Engineer: The surface this nanobody covers is a largely nonpolar patch of strands and neighbouring helices on a Turicibacter protein, annotated as containing a microcin J25-processing McjB C-terminal domain.

The target sequence: MPKLKVFIRLGLVKQWLLIRVFILSGIYRFKMLYLPFKYLKKQMGVAKSESKKEVPLSYYEEARSIRNIVLLVCKHTPWESKCLVQALLVQHFLKRKGIATTLYLGVNKDKQDHLMAHAWIRCGEMIVTGQYEKDHFIEVAKFSNESLI

The starting nanobody: EVQLVESGGGLVRAGGSLRLSCAASLRIFLDGFNRIGWFRQDPGKEREFVAAILLLNGITSYPDSVKGRFTISKDNARNAVYLQMNNLKPEDTAVYYCAVGNFFFMGEEDYRYWGQGTQVTVSS

Modelled complex:
């Protein structure tokens, strides 16, 4: 089914949500490119803290819904919308629903010994985005917004 | 505001040693997610990655061409990063630059702030 036809059939509430995810992904990309990293870091929450791992089952349903929308939209942006942008988007929309998350930053080295970075985000026991790559990375920082909800 | 000042370059015989210094502003050092890198460039050639250090936890990286000979380290008290270069070879002759990038990199293009460079010349 063509992507435009799928979008048209989603209904007004989901169309608006997709548009908001699209716009915010661009804002986060801009912040990554042009602002000092400390301003993105400030958005991530309280350093060295974690959100609760025991959460209601409804939180997992919300996290899966937001994950699917974020991953769908990020495939179609004209700017790069990879692991950090995806984690920030998930954090934003789950926070608006009163659901706390923990955002993780990790590092590794490629074959040429270049440093590489990854971001993943957790709600309860679920890694909402970034799960596939996280096992290749060593955690070096974490941030939680639990105390801010 | 970001300021980077390299020093310690000069002329040295092959097999000798040299220590380069990159003095950085306090703001760079307070943000532990900054990465300081050393690069080098001969005239007319592409810039080459030499070493990097993540300020948060001191993780370092080096290409094979310098691994075992060069060591990057940080000095938090002086807000400086050093490049100790041992067993220097004529092919190490270049202008050496320090640069600051953030946690997420896509290559040398993601280093946003660069020093002016310091010349290292290794004679035969």
């Amino acid at each position: 089914m063509p992507k435009l036809k799928v979008f048209i059939r989603l209904g007004l509430v989901k169309q608006w949500l997709l548009i908001r995810v699209f716009i915010l992904s661009g804002i986060y990309r801009f912040k990554m490119l042009y602002l000092p990293f400390k301003y993105l870091k400030k958005q991530m929450g309280v350093a060295k803290s974690e959100s609760k791992k025991e959460v209601p089952l409804s939180y997992y349903e919300e996290a899966r819904s937001i994950r699917n929308i974020v991953l769908l939209v990020c495939k179609h942006t004209p700017w790069e919308s990879k692991c950090l942008v995806q984690a920030l988007l998930v954090q934003h929309f789950l926070k608006r629903k009163g659901i706390a998350t923990t955002l993780y930053l990790g590092v590794n080295k490629d074959k040429q010994d270049h440093l590489m970075a990854h971001a993943w985000i957790r709600c309860g026991e679920m890694i909402v985005t970034g799960q596939y790559e996280k096992d290749h990375f060593i955690e070096v920082a974490k941030f939680s917004n639990e105390s801010l909800i | 505001e970001v300021q980077l000042v390299e020093s310690g370059g000069g002329l040295v015989r092959a097999g000798g040693s040299l220590r380069l210094s990159c003095a950085a502003s306090l703001r760079i050092f307070l943000d532990g997610f900054n990465r300081i890198g050393w690069f080098r460039q001969d005239p007319g050639k592409e810039r080459e990655f030499v070493a990097a250090i993540l300020l948060l936890n001191g993780i370092t990286s080096y290409p094979d061409s310098v691994k075992g000979r060069f060591t990057i380290s940080k000095d938090n008290a002086r807000n400086a990063v050093y490049l100790q270069m041992n067993n220097l070879k004529p092919e190490d002759t270049a202008v050496y630059y320090c640069a600051v990038g953030n946690f997420f990199f896509m290559g040398e293009e993601d280093y946003r702030y660069w020093g002016q460079g310091t010349q290292v010349t290794v004679s035969s």

Numbering is sequential along each chain, without an antibody scheme. How are the mutants judged?

Analyst: The structures, and every verdict on whether binding rises, falls or holds, are computed rather than measured. Each mutant is built on the current lead, initially the starting nanobody, and its substitutions carry forward only if it comes out ahead.

Engineer: What does F33V+R112Y do?

Analyst: It is predicted to bind far more weakly. The binder's Phe33, in CDR1, lies against the target's Phe37, Lys41, Leu105, Ala141 and Phe143, while Arg112 in CDR3 only grazes the target's Leu33. The mutant cannot be placed reliably. Valine may be too small to replace the ring, but the pairing leaves the cause open.

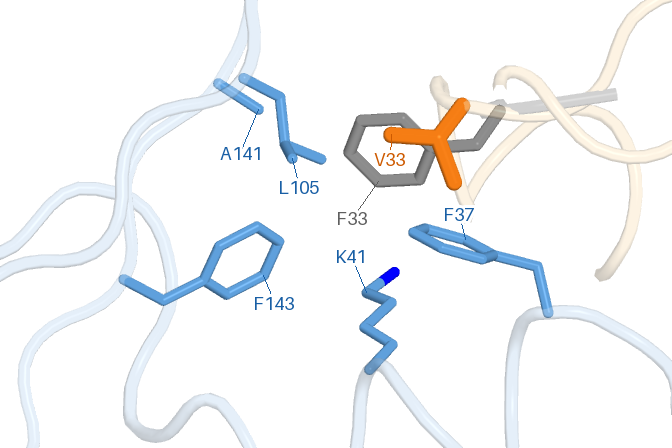
F33V near the target's Phe37, Lys41, Leu105, Ala141 and Phe143, with the old side chain gray, the new one orange and target residues blue. Dashes in these pictures mark polar contacts in a single prediction; only those that persist from model to model count as bonds in the text.

Engineer: And D31E+R112I?

Analyst: That is a poorer predicted binder, also with an uncertain pose. Asp31 in CDR1 only brushes the target's Phe37 and Lys38, and Arg112 is similarly peripheral. Such light contacts don't explain the loss from lengthening one side chain and making the other nonpolar.

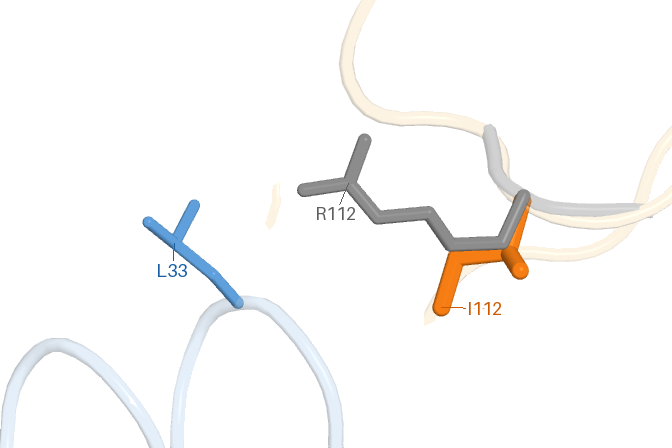
R112I near the target's Leu33, with the mutant laid onto the earlier pose.

Engineer: What about R35G, in CDR1?

Analyst: It comes out far behind in the prediction. Arg35 rests against the target's Leu115 and hydrogen-bonds to its backbone. With glycine, no dependable pose emerges. Removing the side chain rules out both interactions and may also loosen the loop.

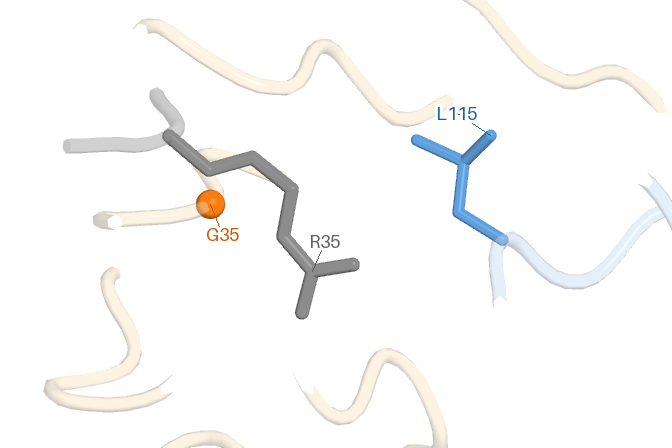
R35G beside the target's Leu115.

Engineer: How does F33D fare?

Analyst: It is expected to reduce affinity sharply. The ring's contacts around the target's Phe37 and Leu105 give way to an unresolved pose. This substitution stands alone, so position 33 itself matters, probably because a short, charged aspartate suits such oily surroundings poorly.

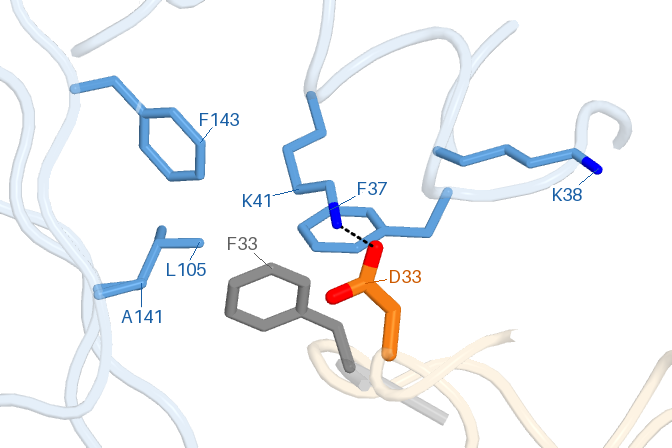
F33D among the target's Phe37, Lys38, Lys41, Leu105, Ala141 and Phe143.

Engineer: What comes of F104M+R112P, both in CDR3?

Analyst: Predicted binding is about unchanged, so neither is kept. The binder's Phe104 meets the target's Phe37, Leu84, Leu105, Ala117 and Ala119. Methionine retains these and adds His118, suggesting that a flexible nonpolar chain can stand in for the ring. Pro112 makes no consistent contact, where arginine made little.

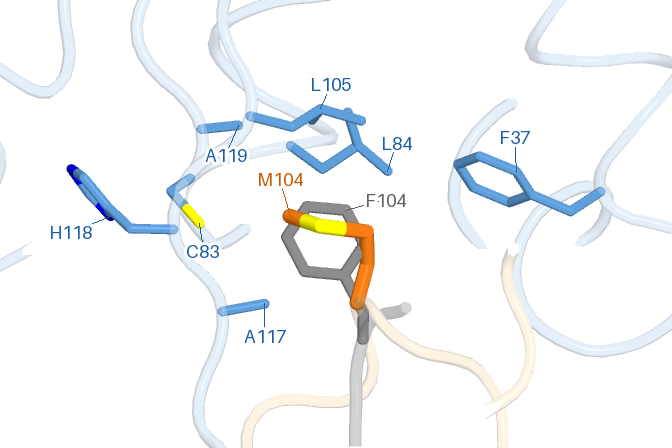
F104M among the target's Phe37, Cys83, Leu84, Leu105, Ala117, His118 and Ala119.

Engineer: Where does I59L+N102E land?

Analyst: It is predicted to bind more tightly and becomes the current lead. In CDR2, Ile59 only skims the target's Val107 and Leu115, whereas leucine settles against both and Lys109. In CDR3, Asn102 hardly reaches the target's Met32, while glutamate contacts Pro36 and Phe37 and hydrogen-bonds to the latter's backbone. The binder's Leu54 also gains the target's Val107, though framework Phe49 loses His114. Leucine's different branching or glutamate's longer reach could be responsible, or both.

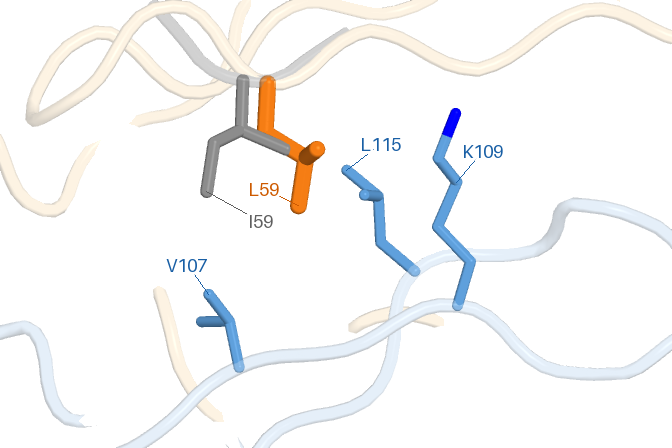
I59L beside the target's Val107, Lys109 and Leu115.

Engineer: What happens with M106Y, in CDR3?

Analyst: The mutant is inferior by the score. The binder's Met106 lies along the target's Leu115, Met116 and Ala117, but tyrosine keeps only Met116. Framework Tyr62 also loses its backbone hydrogen bond to the target's Asp113. Methionine's flexibility may help it follow this strand.

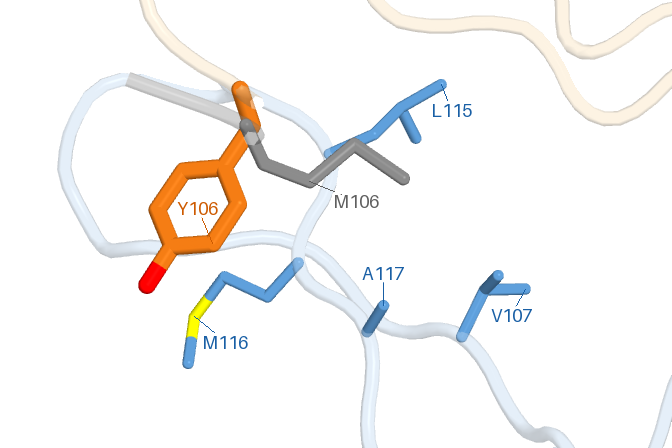
M106Y near the target's Val107, Leu115, Met116 and Ala117.

Engineer: And L56Y, in CDR2?

Analyst: It is a much poorer predicted binder. Leucine touches the target's Val140, and tyrosine keeps that contact while adding a hydrogen bond to its backbone. The contacts don't account for the drop, though the ring may be awkwardly bulky here.

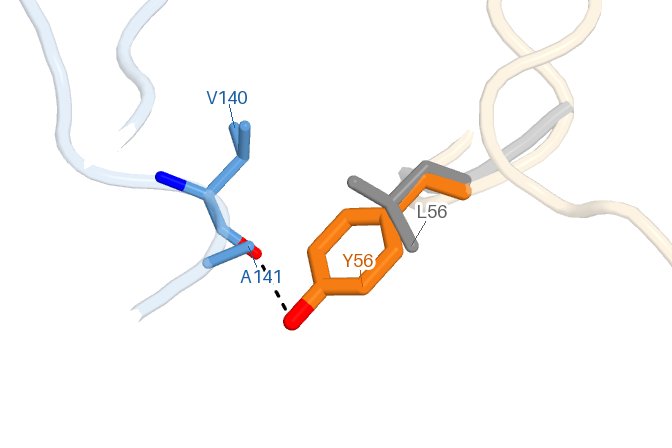
L56Y beside the target's Val140 and Ala141.

Engineer: How about L56I?

Analyst: This one is expected to enhance affinity, and it takes over as the current lead. Isoleucine meets the target's Val140 just as leucine does, and the binder's Asn57 now joins it. Branching nearer the backbone may position the loop more favorably without adding bulk.

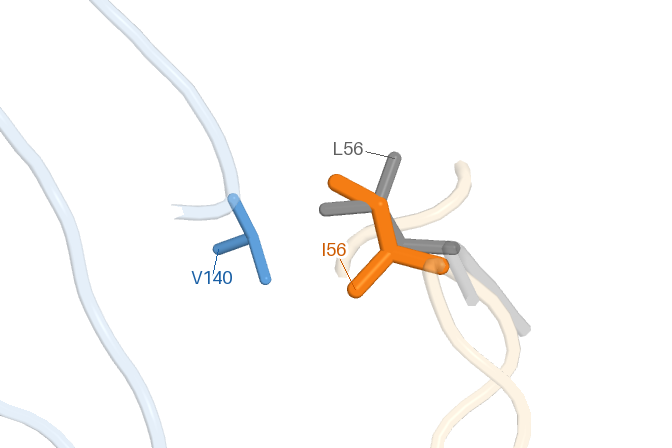
L56I beside the target's Val140.

Engineer: What does F105R do in CDR3?

Analyst: It comes out about level in the prediction and is not adopted. The binder's Phe105 lies against the target's Met32 and Leu33. Arginine exchanges that for a hydrogen bond to the Leu33 backbone, and the binder's Arg35 regains contact with the target's Leu115. Gains and losses may cancel, and a ring seems unnecessary here.

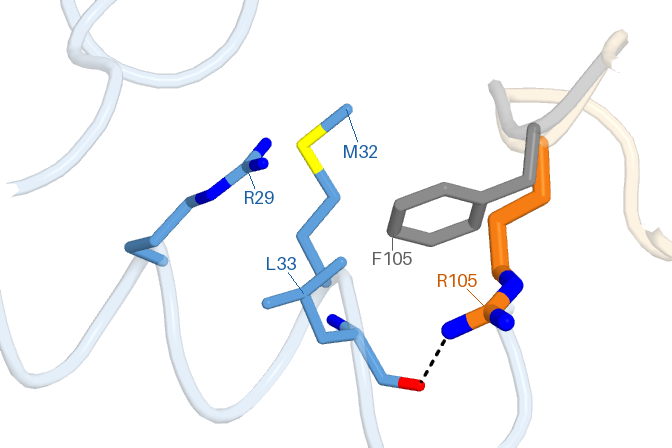
F105R near the target's Arg29, Met32 and Leu33.

Engineer: What about F33W+M106W?

Analyst: The pair is predicted to bind much more weakly. Trp33 keeps the target's Phe37, Lys41, Leu105 and Ala141 and adds Val140, and Trp106 keeps methionine's partners. The binder's Glu102 loses the target's Pro36, which seems too little to explain the fall. Either large ring might strain the fit.

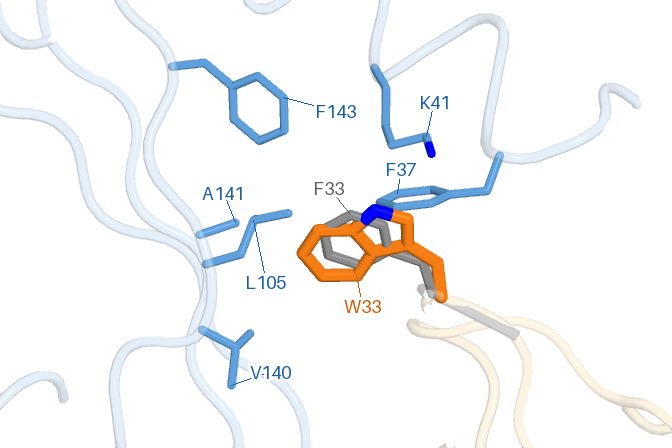
F33W among the target's Phe37, Lys41, Leu105, Val140, Ala141 and Phe143.

Engineer: And F103L+F104W, in CDR3?

Analyst: That mutant falls behind in the prediction. The binder's Phe103 spans the target's Phe37, Leu105, Val107, Ala117 and Val140, while leucine reaches only Ala117. Trp104 retains most of its predecessor's neighbours but loses Phe37. The reduced coverage at 103 is a plausible cause, though the two effects can't be separated.

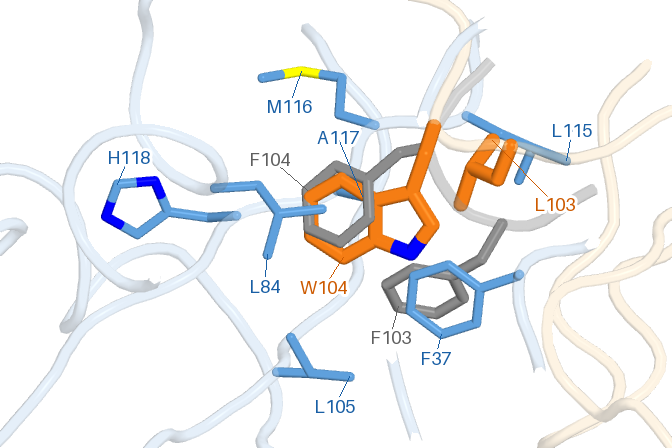
F104W and F103L near the target's Phe37, Leu84, Leu105, Leu115, Met116, Ala117 and His118.

Engineer: How does F105L compare?

Analyst: It is superior by the score, making it the current lead. Leucine keeps the ring's contacts with the target's Met32 and Leu33. Elsewhere, the binder's Leu54 gains the target's Leu115, and Phe104 gains Cys83. A smaller nonpolar side chain may let the neighbouring residues seat more closely.

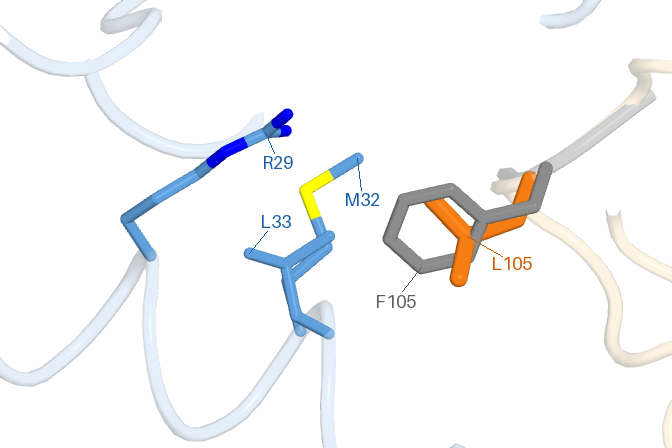
F105L near the target's Arg29, Met32 and Leu33.

Engineer: What about T60Q, in CDR2?

Analyst: Expected affinity stays about the same, so threonine remains. Both residues hydrogen-bond to the target's Lys109 through their own backbone, which probably explains why a longer polar side chain matters little.

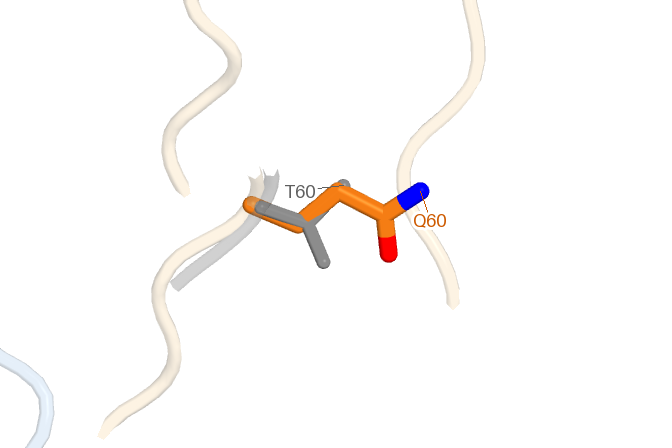
T60Q, with no target residue close enough to be drawn.

Engineer: And L59K?

Analyst: It is far inferior by the score. The binder's Leu59 now contacts the target's Val107, Asn108, Lys109 and Leu115. Lysine loses the close fit against Lys109 but hydrogen-bonds to the backbone there and at Asn108. Those bonds may not repay the cost of placing a charge beside nonpolar residues and another lysine.

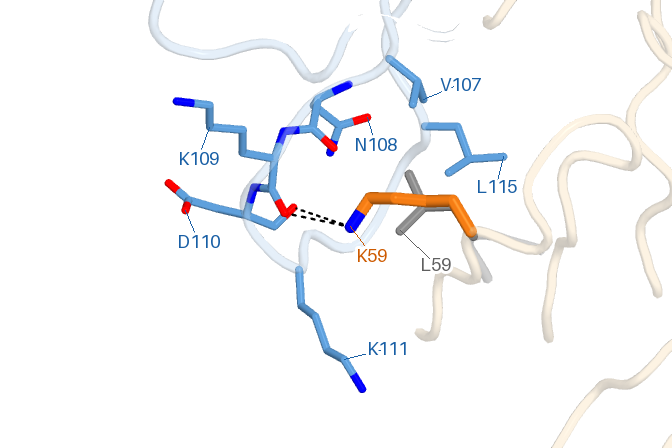
L59K near the target's Val107, Asn108, Lys109, Asp110, Lys111 and Leu115.

Engineer: What does T60I give?

Analyst: An equivalent predicted binder, more or less, and the current lead stands. The backbone hydrogen bond to the target's Lys109 persists with this nonpolar side chain, so threonine's hydroxyl appears dispensable.

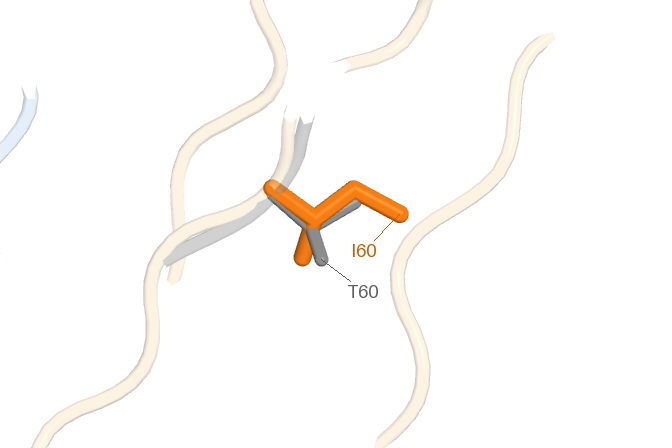
T60I, with no target residue near enough to be shown.

Engineer: How does I56F+T60R fare?

Analyst: It is expected to reduce affinity greatly. The pose shifts: Phe56 leaves the target's Val140 for Phe37 and Leu105, and Arg60 loses the backbone bond, only grazing Lys109 and Leu115. The binder's Asp31 loses a salt bridge to the target's Lys41, and Phe33 loses Lys41 and Ala141. New contacts from the binder's Phe33, Arg35 and Phe49 apparently don't compensate. A ring at 56 is suspect, given the tyrosine result, but arginine may contribute.

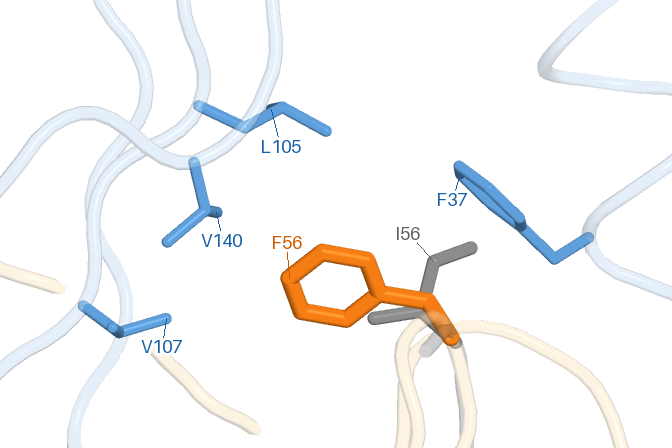
I56F near the target's Phe37, Leu105, Val107 and Val140, with the old binder laid onto the new pose.

Engineer: Which design is best overall?

Analyst: The one carrying L56I+I59L+N102E+F105L, which comes out far ahead of the start in the prediction and has a confidently modelled interface.

Its sequence: EVQLVESGGGLVRAGGSLRLSCAASLRIFLDGFNRIGWFRQDPGKEREFVAAILLINGLTSYPDSVKGRFTISKDNARNAVYLQMNNLKPEDTAVYYCAVGEFFLMGEEDYRYWGQGTQVTVSS

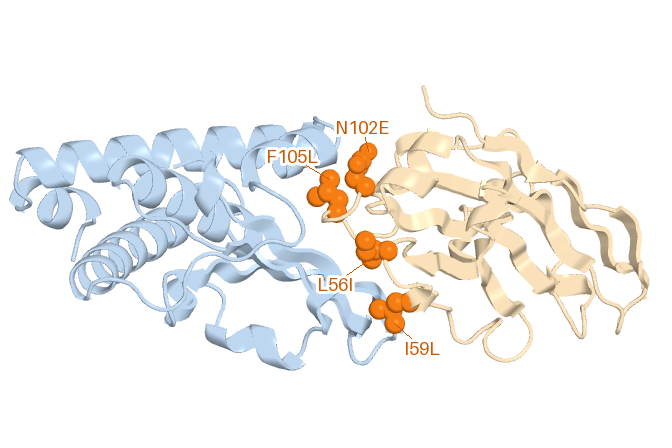
The whole final complex, with the target pale blue, the binder pale orange and side chains that differ from the start as orange spheres.

Engineer: So what does this target want from a binder?

Analyst: The predictions favor a nonpolar core, with the binder's Phe33, Phe103 and Phe104 gathered around the target's Phe37 and the adjacent strands, although methionine looks tolerable at 104. Around that core they favor aliphatic side chains: Ile56 against the target's Val140, Leu59 against Val107 and Leu115, the binder's Leu105 against Met32 and Leu33, and flexible Met106 along Leu115 to Ala117.

Polar contacts complete the model. The binder's Glu102, introduced only alongside Leu59, bonds to the target's Phe37 backbone, and Arg112 to the Leu33 and Leu35 backbones. Asp31 pairs with the target's Lys41, and framework Lys67 with Asp113. Position 60 contributes through its backbone and accepts threonine, glutamine or isoleucine.

The predictions argue against aspartate at 33, glycine in place of Arg35, lysine at 59, and aromatic rings at 56 or 106. They also caution against choosing a substitution just because it adds a hydrogen bond, since tyrosine at 56 and lysine at 59 both do so and are expected to bind far more weakly.